Side-chain substitutions in a minibinder against a MaoC domain protein

The target is a MaoC domain protein from Bacteroidota, and the sequence used here may be one domain of a longer chain. The binding site comprises the end of a helix and the loop that follows it.

Target sequence: MLKVGDRYEYEFSYTQQDVELFARVTGDNNPIHIDAEFAKTTPFGRPIMHGFLSGAVFSKVFGTLFPGQGTIYMSQEMKFRAPMFVDTKYKALFEVTAHNAEKHSGTVSCRIVDGEGKDCITGEAMLKHFTQF

The starting binder is a helical miniprotein of 82 residues: SQVERDLERLLRMLDRMGPQKRALMRELGLSPEELREYAKRYIEYLTRHGFNMDWIFENFPDEKIFNAMRNLIIKAKKEEAQ

A model of the two together, with the target as the first chain:
């Protein structure tokens, strides 16, 4: 059973092929994500990841790791603080900040940081899990 | 106009990057007048693609903006040569 203050870390990296698959599945083919020649002409210098692809790591972690299988994803707030790039190591950082045992629900803060600890995404999720909350 | 204000800000940035500006001009054979014209085209290019130049100047270091402009100039000159 999870409690307030419980933490989890998840290290990850995506490839440009992952970005291109996400663009194909969602239709979000904005050239800033998939066109390297265009991206070189912007101050980003290279394609940037879709914000929701980066944030999808939260869904992966909640549904498979922390709390894990059986998680019901109720809501998610995300703030996009910095661009994220392919072939780059990031950490997703989680902390349980509230718990309602009667509703089997919990609030989990969610952050993605780069190798220097800079916030790229901050946010909060509300989850339900009948055995972990 | 907003384009003229953005251009003057970009030209001041290029003046602060004097050695890199001069190296770019030598590398690509650009006169000062040609560099000014490419700088204006760069602003128009970014604006056409939905960027706001004030936001770019506030959120990127000079070197990132310079390198991006250099890449556009190289691309444009390559297309003119074909």
């Amino acid at each position: 059973m999870l409690k307030v203050g419980d933490r989890y870390e998840y290290e990850f990296s995506y490839t440009q092929q992952d970005v291109e698959l996400f663009a194909r599945v969602t239709g979000d083919n904005n050239p800033i994500h998939i066109d390297a020649e265009f991206a070189k002409t912007t101050p980003f210098g290279r394609p940037i990841m879709h914000g929701f692809l980066s944030g999808a790591v939260f869904s992966k972690v909640f549904g498979t790791l922390f709390p894990g299988q059986g998680t019901i994803y109720m809501s998610q707030e995300m703030k996009f603080r910095a661009p994220m790039f392919v072939d780059t190591k990031y950490k997703a950082l989680f902390e349980v900040t509230a718990h309602n045992a009667e509703k089997h629900s919990g609030t989990v803060s969610c952050r993605i940081v780069d190798g220097e600890g800079k916030d790229c995404i901050t946010g909060e999720a509300m989850l339900k899990h009948f055995t972990q909350f | 106009s907003q384009v003229e204000r953005d251009l003057e800000r970009l030209l001041r940035m290029l003046d602060r990057m004097g050695p890199q500006k001069r190296a770019l001009m030598r590398e690509l054979g650009l006169s000062p007048e040609e560099l000014r014209e490419y700088a204006k085209r760069y602003i128009e290019y970014l604006t056409r693609h939905g960027f706001n130049m004030d936001w770019i100047f506030e959120n990127f270091p000079d070197e990132k903006i310079f390198n991006a402009m250099r890449n556009l100039i190289i691309k444009a000159k390559k297309e003119e040569a074909q």

On the target, Phe38, Lys40 and Thr41 belong to the helix, and Thr42, Pro43 and Phe44 to the loop. The binder faces them with helices 3, 4 and 5 and the connecting loops. Each candidate carries one or more substitutions in the binder and is compared with the reference, the best design so far, from which it is made. All structures here are computed, so every effect on binding is a prediction and not a measurement.

The first candidate is A68E. Ala68, in binder helix 5, lies against target Thr41 and Thr42. The substitution is predicted to be strongly deleterious, and the binder can no longer be placed reliably on the target. Glutamate probably brings too much bulk, along with a charge that is costly to bury, to a space occupied by a methyl group.

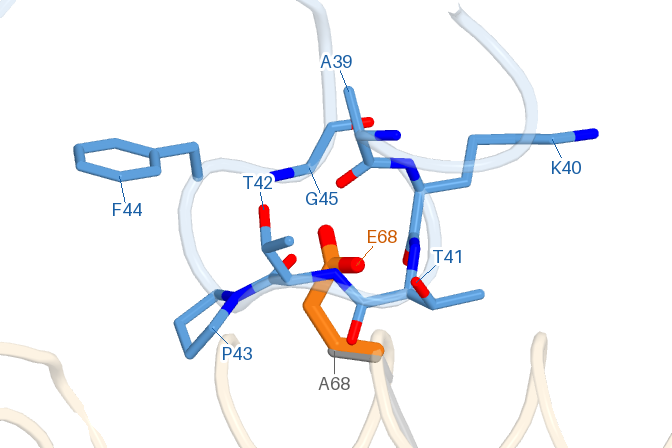
A68E laid onto the reference pose, with the old side chain gray, the new one orange and target residues, including Thr41, Thr42 and Pro43, blue. Each close-up shows one of several predicted models, with close polar atoms joined by dashes; the text goes by what most predictions agree on, which may be fewer bonds.

Y42L replaces a tyrosine in binder helix 3 that hydrogen-bonds to the backbone of target Thr41. The modelled interface deteriorates. Leucine only grazes Thr41, and although binder Leu46 gains contact with target Thr42, binder Ile65 loses target Pro43. A likely cause is that the leucine side chain cannot supply the hydrogen bond.

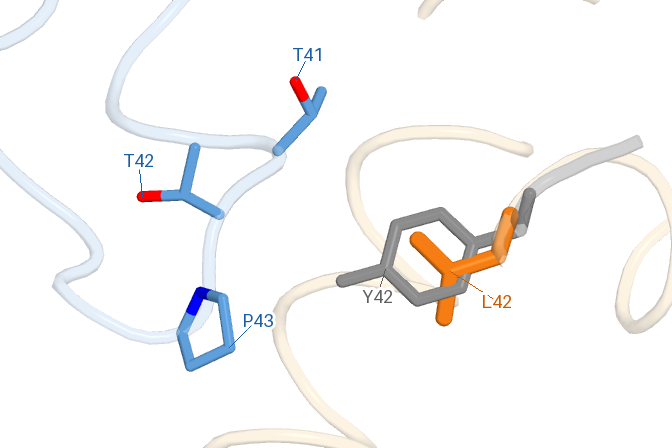
Y42L beside target Thr41, Thr42 and Pro43.

Y45L/F51I/F60M/A68L alters Ala68 and three aromatic residues of the binder. Tyr45 rests on target Thr41 and hydrogen-bonds to it, while the loop residues Phe51 and Phe60 meet target Thr42 and the Pro43–Phe44 pair, respectively. The combination is expected to hurt badly. No dependable complex emerges, so the loss of the rings cannot be separated from possible crowding at position 68.

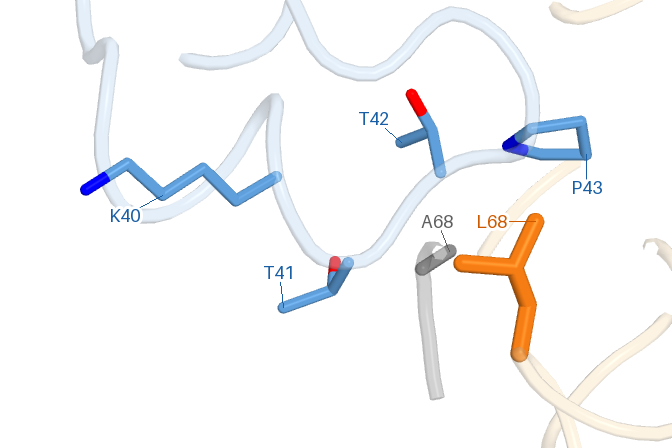
A68L with target Lys40 through Pro43.

Y42I returns to the binder tyrosine that bonds to the backbone of target Thr41. This substitution is predicted to be deleterious. Isoleucine makes no lasting contact with the target, and binder Ala68 loses its contact with Thr41. As with leucine, hydrophobicity appears to be a poor replacement for a long side chain with a hydrogen-bond donor.

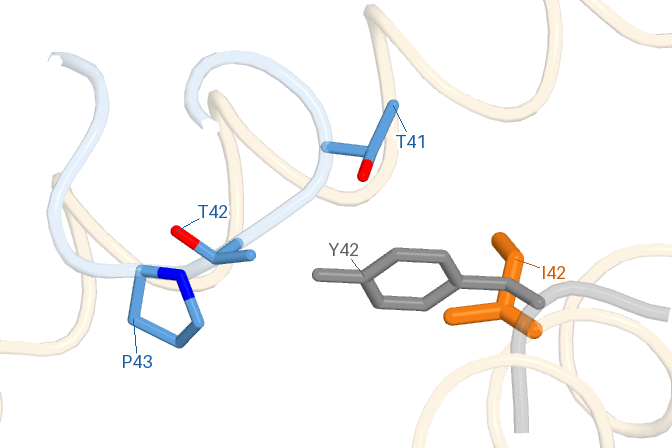
Y42I near target Thr41, Thr42 and Pro43.

In L46I/I56L/K64R/A68K, binder Ala68 changes together with Ile56 of helix 4, which sits against target Pro43. Binder Leu46 and Lys64 only brush target Thr41 and Pro43, respectively. The modelled interface deteriorates sharply, leaving the binding geometry uncertain. Lysine at position 68 is the least conservative change and a reasonable suspect, although it is not tested alone.

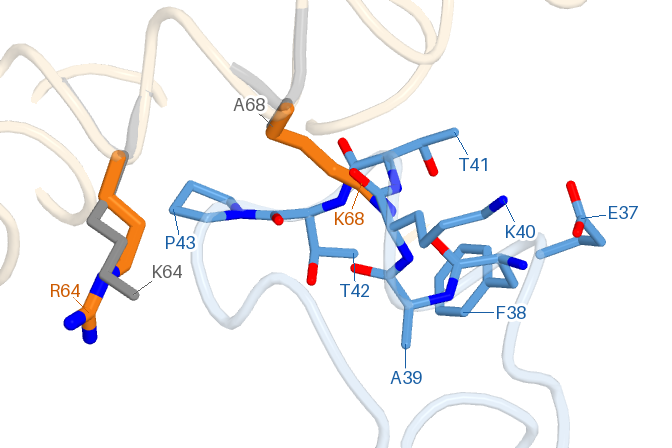
A68K and K64R superimposed on the reference pose, with target Glu37 through Pro43.

A68V adds two methyl groups to the binder side chain that meets target Thr41 and Thr42. It is expected to hurt severely, and it yields no trustworthy bound arrangement. Because valine is uncharged, charge alone cannot explain the sensitivity of this position. The space is probably too tight, and a β-branched residue also suits a helix less well than alanine does.

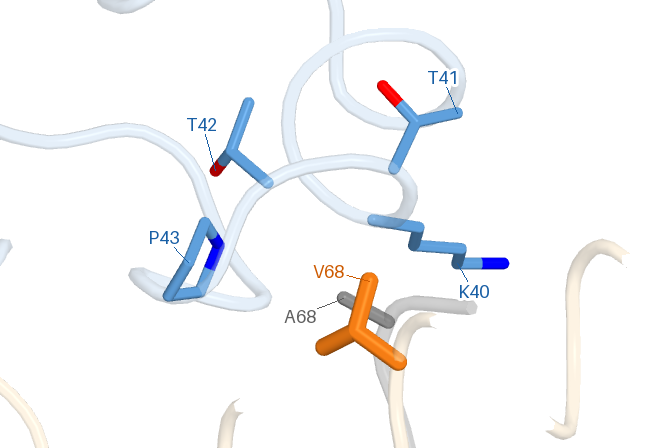
A68V facing target Lys40 through Pro43.

The candidate Y42R/F60M/K64H/A68E changes the binder's hydrogen-bond partner for the backbone of target Thr41, its ring on target Pro43 and Phe44, the peripheral Lys64, and Ala68. The set is predicted to be highly deleterious, with no well-defined docking. A68E has a similar effect by itself, so little can be learned about its companions.

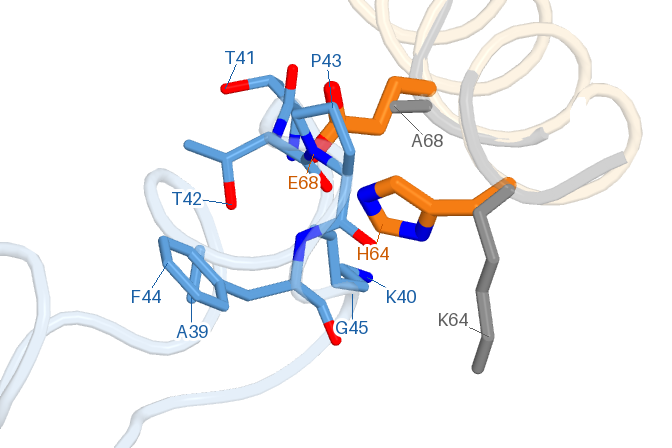
A68E and K64H laid onto the reference pose, with target Ala39 through Gly45.

L72Y lies one turn beyond Ala68 in binder helix 5, where leucine contacts target Thr41. The substitution is predicted to be beneficial. Tyrosine contacts the same threonine, so the gain is not explained by a new partner, though the broad ring may cover it more fully. This candidate becomes the reference, and Tyr72 is carried forward.

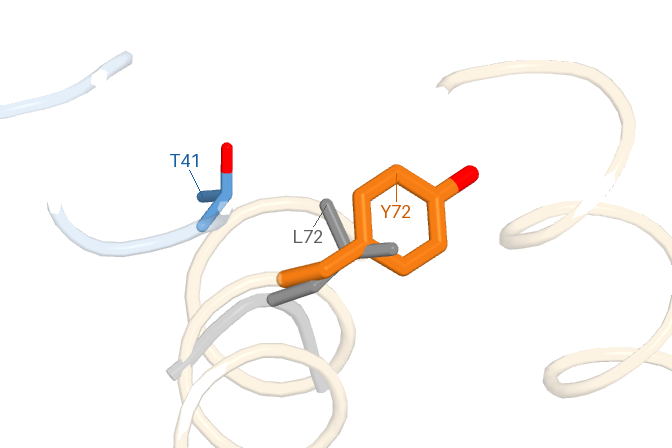
L72Y next to target Thr41.

Y42V/F51E/A68F/K75R again replaces binder Tyr42, which bonds to the target backbone. In the new reference, binder Phe51 touches target Thr42 and Phe44, Ala68 touches target Thr41 through Pro43, and Lys75 just reaches Thr41. The modelled interface deteriorates greatly, and the binder's position is unresolved. A lost hydrogen bond, a charge on a nonpolar patch and a ring in a small space could each contribute.

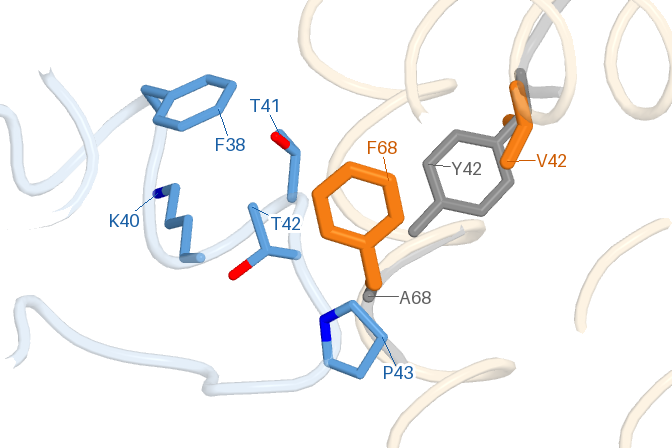
A68F and Y42V overlaid on the reference pose, with target Phe38 and Lys40 through Pro43.

A76V changes an alanine in binder helix 5 that has no persistent contact with the target. The effect is predicted to be neutral. Valine also stays clear of the target, which probably explains why the same exchange is tolerated here and not at position 68. The reference keeps Ala76.

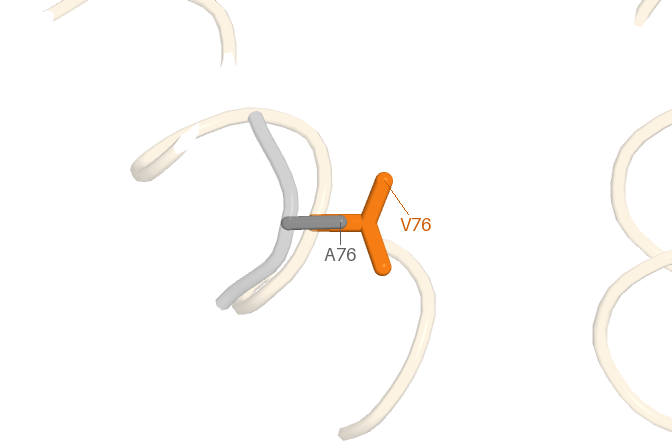
A76V, with no target residue close enough to be drawn.

Y42D/Y45M/F60L/A68T replaces both binder tyrosines that hydrogen-bond to target Thr41, of which Tyr45 also leans on target Phe38. It changes binder Phe60 and Ala68 as well, both neighbors of target Pro43. Together these substitutions are expected to hurt greatly, and no credible complex is obtained. Threonine resembles valine in shape and may crowd position 68, but the removal of three rings could matter as much.

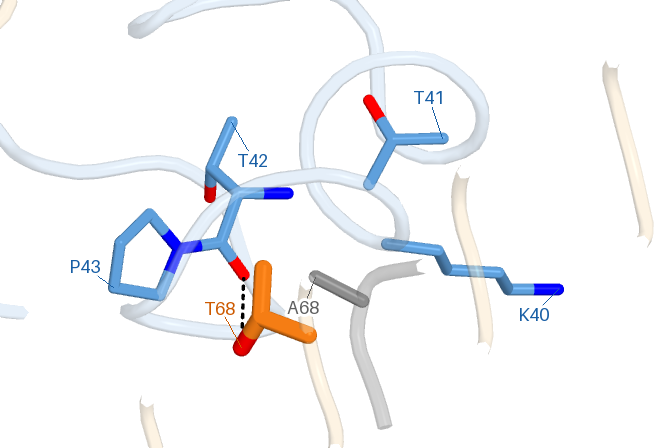
A68T alongside target Lys40 through Pro43.

H49L/I56V/A68N/Y72T spans the site. Binder His49 contacts target Phe38, Ile56 contacts target Pro43, and Ala68 and Tyr72 share target Thr41. This candidate is predicted to be strongly deleterious and has no settled placement. A plausible reading is that it trims useful packing at positions 56 and 72 while adding polar bulk at 68.

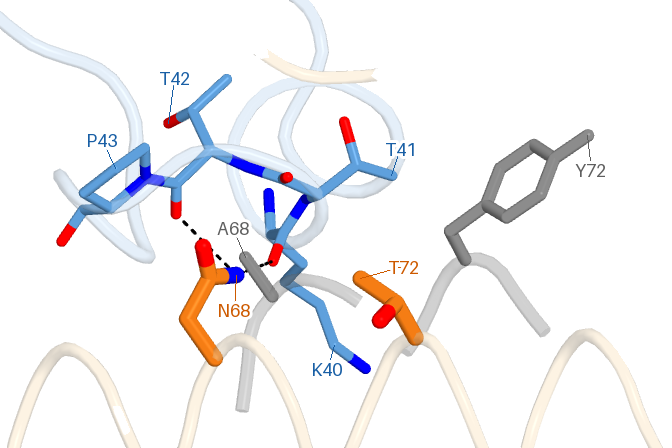
A68N and Y72T with target Lys40 through Pro43.

E37R/Y42W/M53F/K75M involves two binder residues without steady target contacts, Glu37 in helix 3 and Met53 in helix 4. Of the others, Tyr42 bonds to the backbone of target Thr41, and Lys75 skims the same residue. The modelled interface improves. Trp42 keeps the backbone hydrogen bond, Met75 settles against Thr41, and binder Leu46 gains target Thr42, although binder Tyr45 loses its hydrogen bond to Thr41. Arg37 and Phe53 make no regular contact with the target.

Tryptophan, unlike leucine or isoleucine, offers a donor on a large ring, and methionine offers a flexible nonpolar surface to the threonine. Either could account for the gain, but no substitution is isolated. All four pass into the new reference.

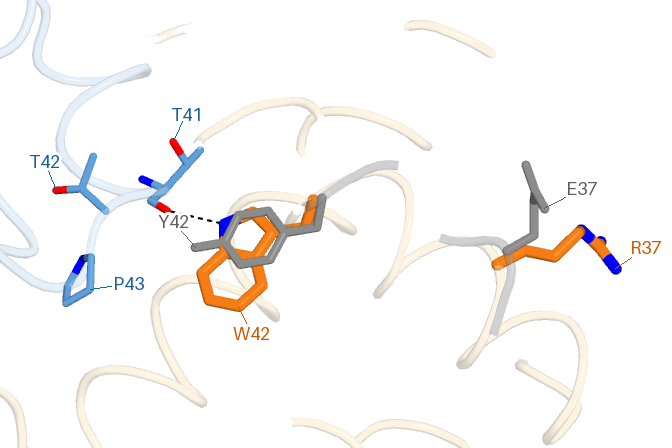
Y42W and E37R, shown with target Thr41, Thr42 and Pro43.

Y45H/L46F/A68R/Y72I alters four binder residues that now surround target Thr41, with Tyr45 extending to target Phe38 and Leu46 and Ala68 to the target loop. The combination is expected to hurt severely. Its contacts cannot be assigned reliably, but arginine seems unlikely to fit at position 68 if valine does not.

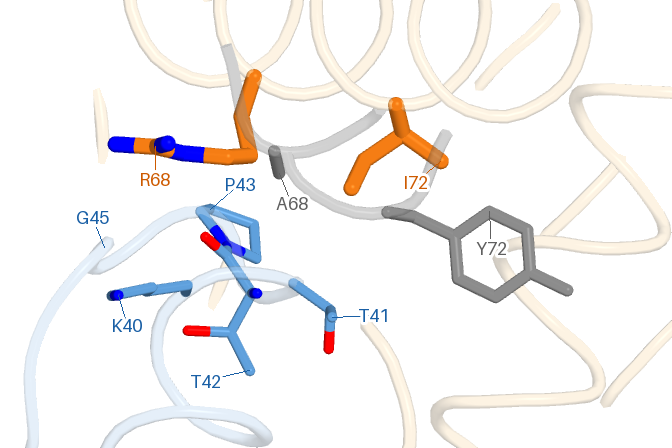
A68R and Y72I near target Lys40 through Pro43 and Gly45.

L46Y acts alone on the leucine in binder helix 3 that lies against target Thr41 and Thr42. It is predicted to be highly deleterious, and no convincing bound orientation remains. The same exchange is favorable at position 72, so the surroundings evidently matter. Position 46 may be too enclosed for a long, rigid side chain with a polar tip.

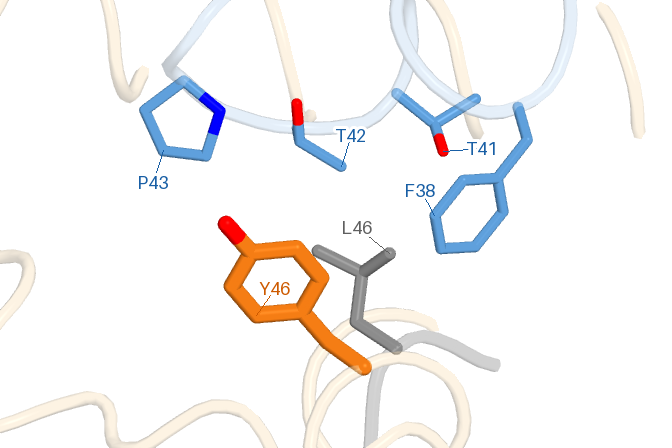
L46Y among target Phe38, Thr41, Thr42 and Pro43.

F60D puts aspartate in place of the binder loop phenylalanine that covers target Pro43 and Phe44. Here the modelled interface deteriorates. Asp60 still meets Pro43 but no longer reaches Phe44, and binder Ala68 loses its contact with Pro43. A short, charged side chain is probably a poor match for two nonpolar rings.

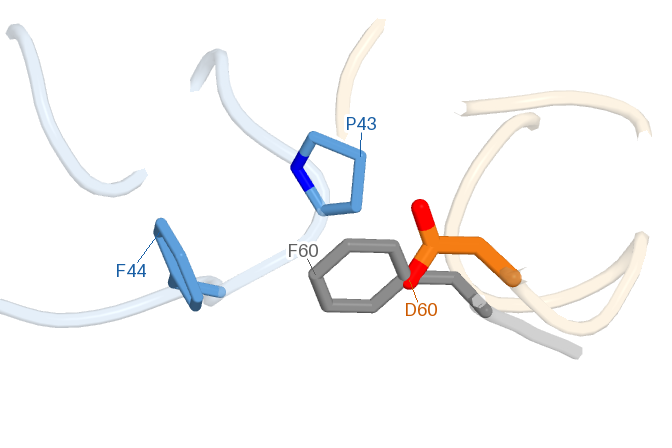
F60D opposite target Pro43 and Phe44.

L46F/A68V/N71H/Y72A changes three binder residues around target Thr41, plus Asn71, which lies along target Lys40 and hydrogen-bonds to its backbone. The set is expected to hurt badly, and the mode of binding is left undefined. A68V could suffice to explain this, so the importance of Asn71 remains open.

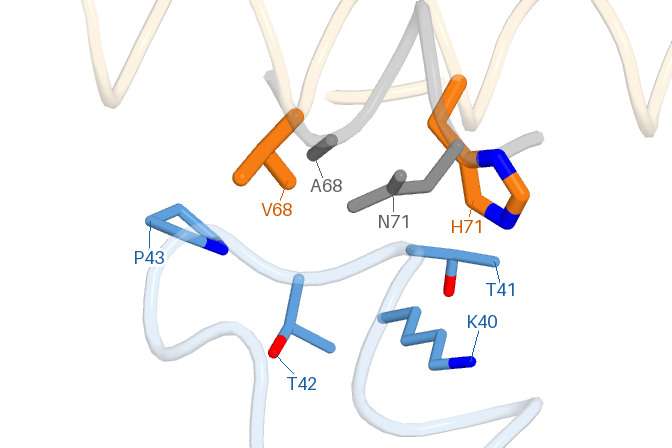
A68V and N71H beside target Lys40 through Pro43.

In L46F/F51M/I56T/N67D, the original binder Leu46 contacts target Thr41 and Thr42, and Phe51 bridges target Phe38, Thr42 and Phe44. Binder Ile56 meets target Pro43, while Asn67 lightly touches target Lys40. The modelled interface deteriorates sharply. Phe46 contacts Thr42 and Pro43 but not Thr41, and Met51 keeps only a glancing contact with Phe44. Thr56 and Asp67 retain their predecessors' partners, and binder Lys64 gains Pro43. Loss of the bridging ring is a plausible cause, though the other substitutions may share responsibility.

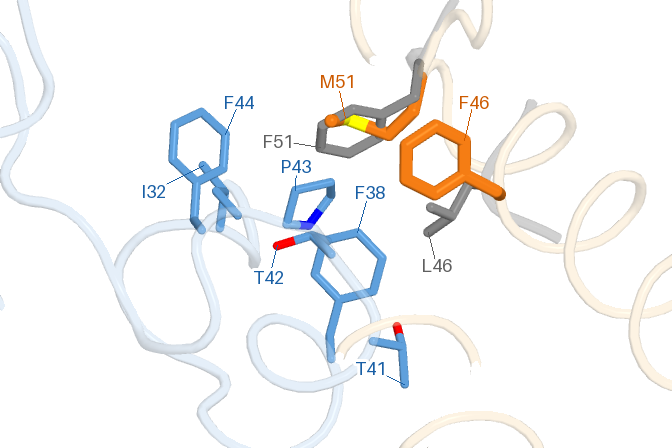
L46F and F51M with target Ile32, Phe38 and Thr41 through Phe44.

F60Y adds a hydroxyl to the binder ring that rests on target Pro43 and Phe44. The substitution is predicted to be deleterious. Tyrosine keeps both partners, but binder Ala68 loses Pro43, as it does with F60D. Added polarity at position 60 may shift how the target loop is seated, although the contacts do not establish this.

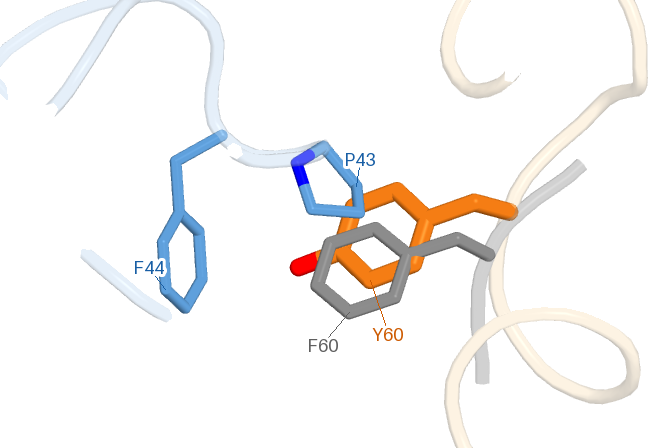
F60Y against target Pro43 and Phe44.

The best design is therefore the reference carrying E37R/Y42W/M53F/L72Y/K75M. It is predicted to be a large improvement on the starting binder, and its interface is modelled with confidence.

Final sequence: SQVERDLERLLRMLDRMGPQKRALMRELGLSPEELRRYAKRWIEYLTRHGFNFDWIFENFPDEKIFNAMRNYIIMAKKEEAQ

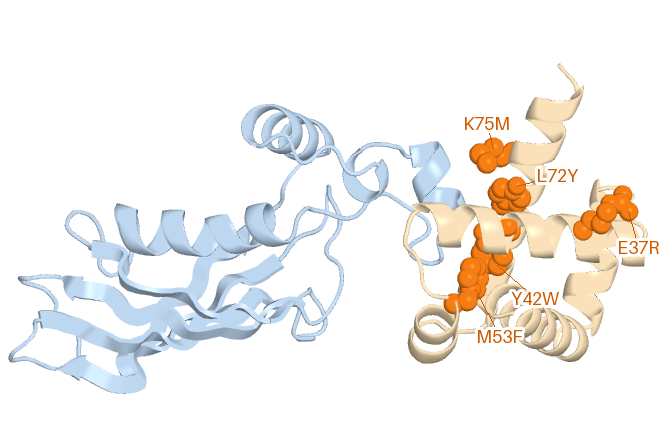
The final complex, with the target pale blue, the binder pale orange and the side chains that differ from the start as orange spheres.

For this target, the predictions favor a largely nonpolar surface fitted closely around target Thr41, Thr42 and Pro43. At its center they favor alanine at binder position 68 and leucine at 46. Position 42 does best with an aromatic hydrogen-bond donor, tryptophan or tyrosine, for the backbone of target Thr41. Tyrosine is preferred to leucine at 72, and methionine at 75 adds contact with the same threonine, although its separate contribution is unknown.

Around this center, binder Tyr45, His49 and Phe51 cover target Phe38, binder Ile56 and Phe60 cover target Pro43, and Phe51 and Phe60 also meet target Phe44. Binder Asn71 bonds to the backbone of target Lys40. Among these positions, only the preference for phenylalanine at 60 rests on single substitutions. The predictions argue against enlarging position 68, placing an aliphatic residue at 42, introducing tyrosine at 46, or adding a charge or hydroxyl at 60.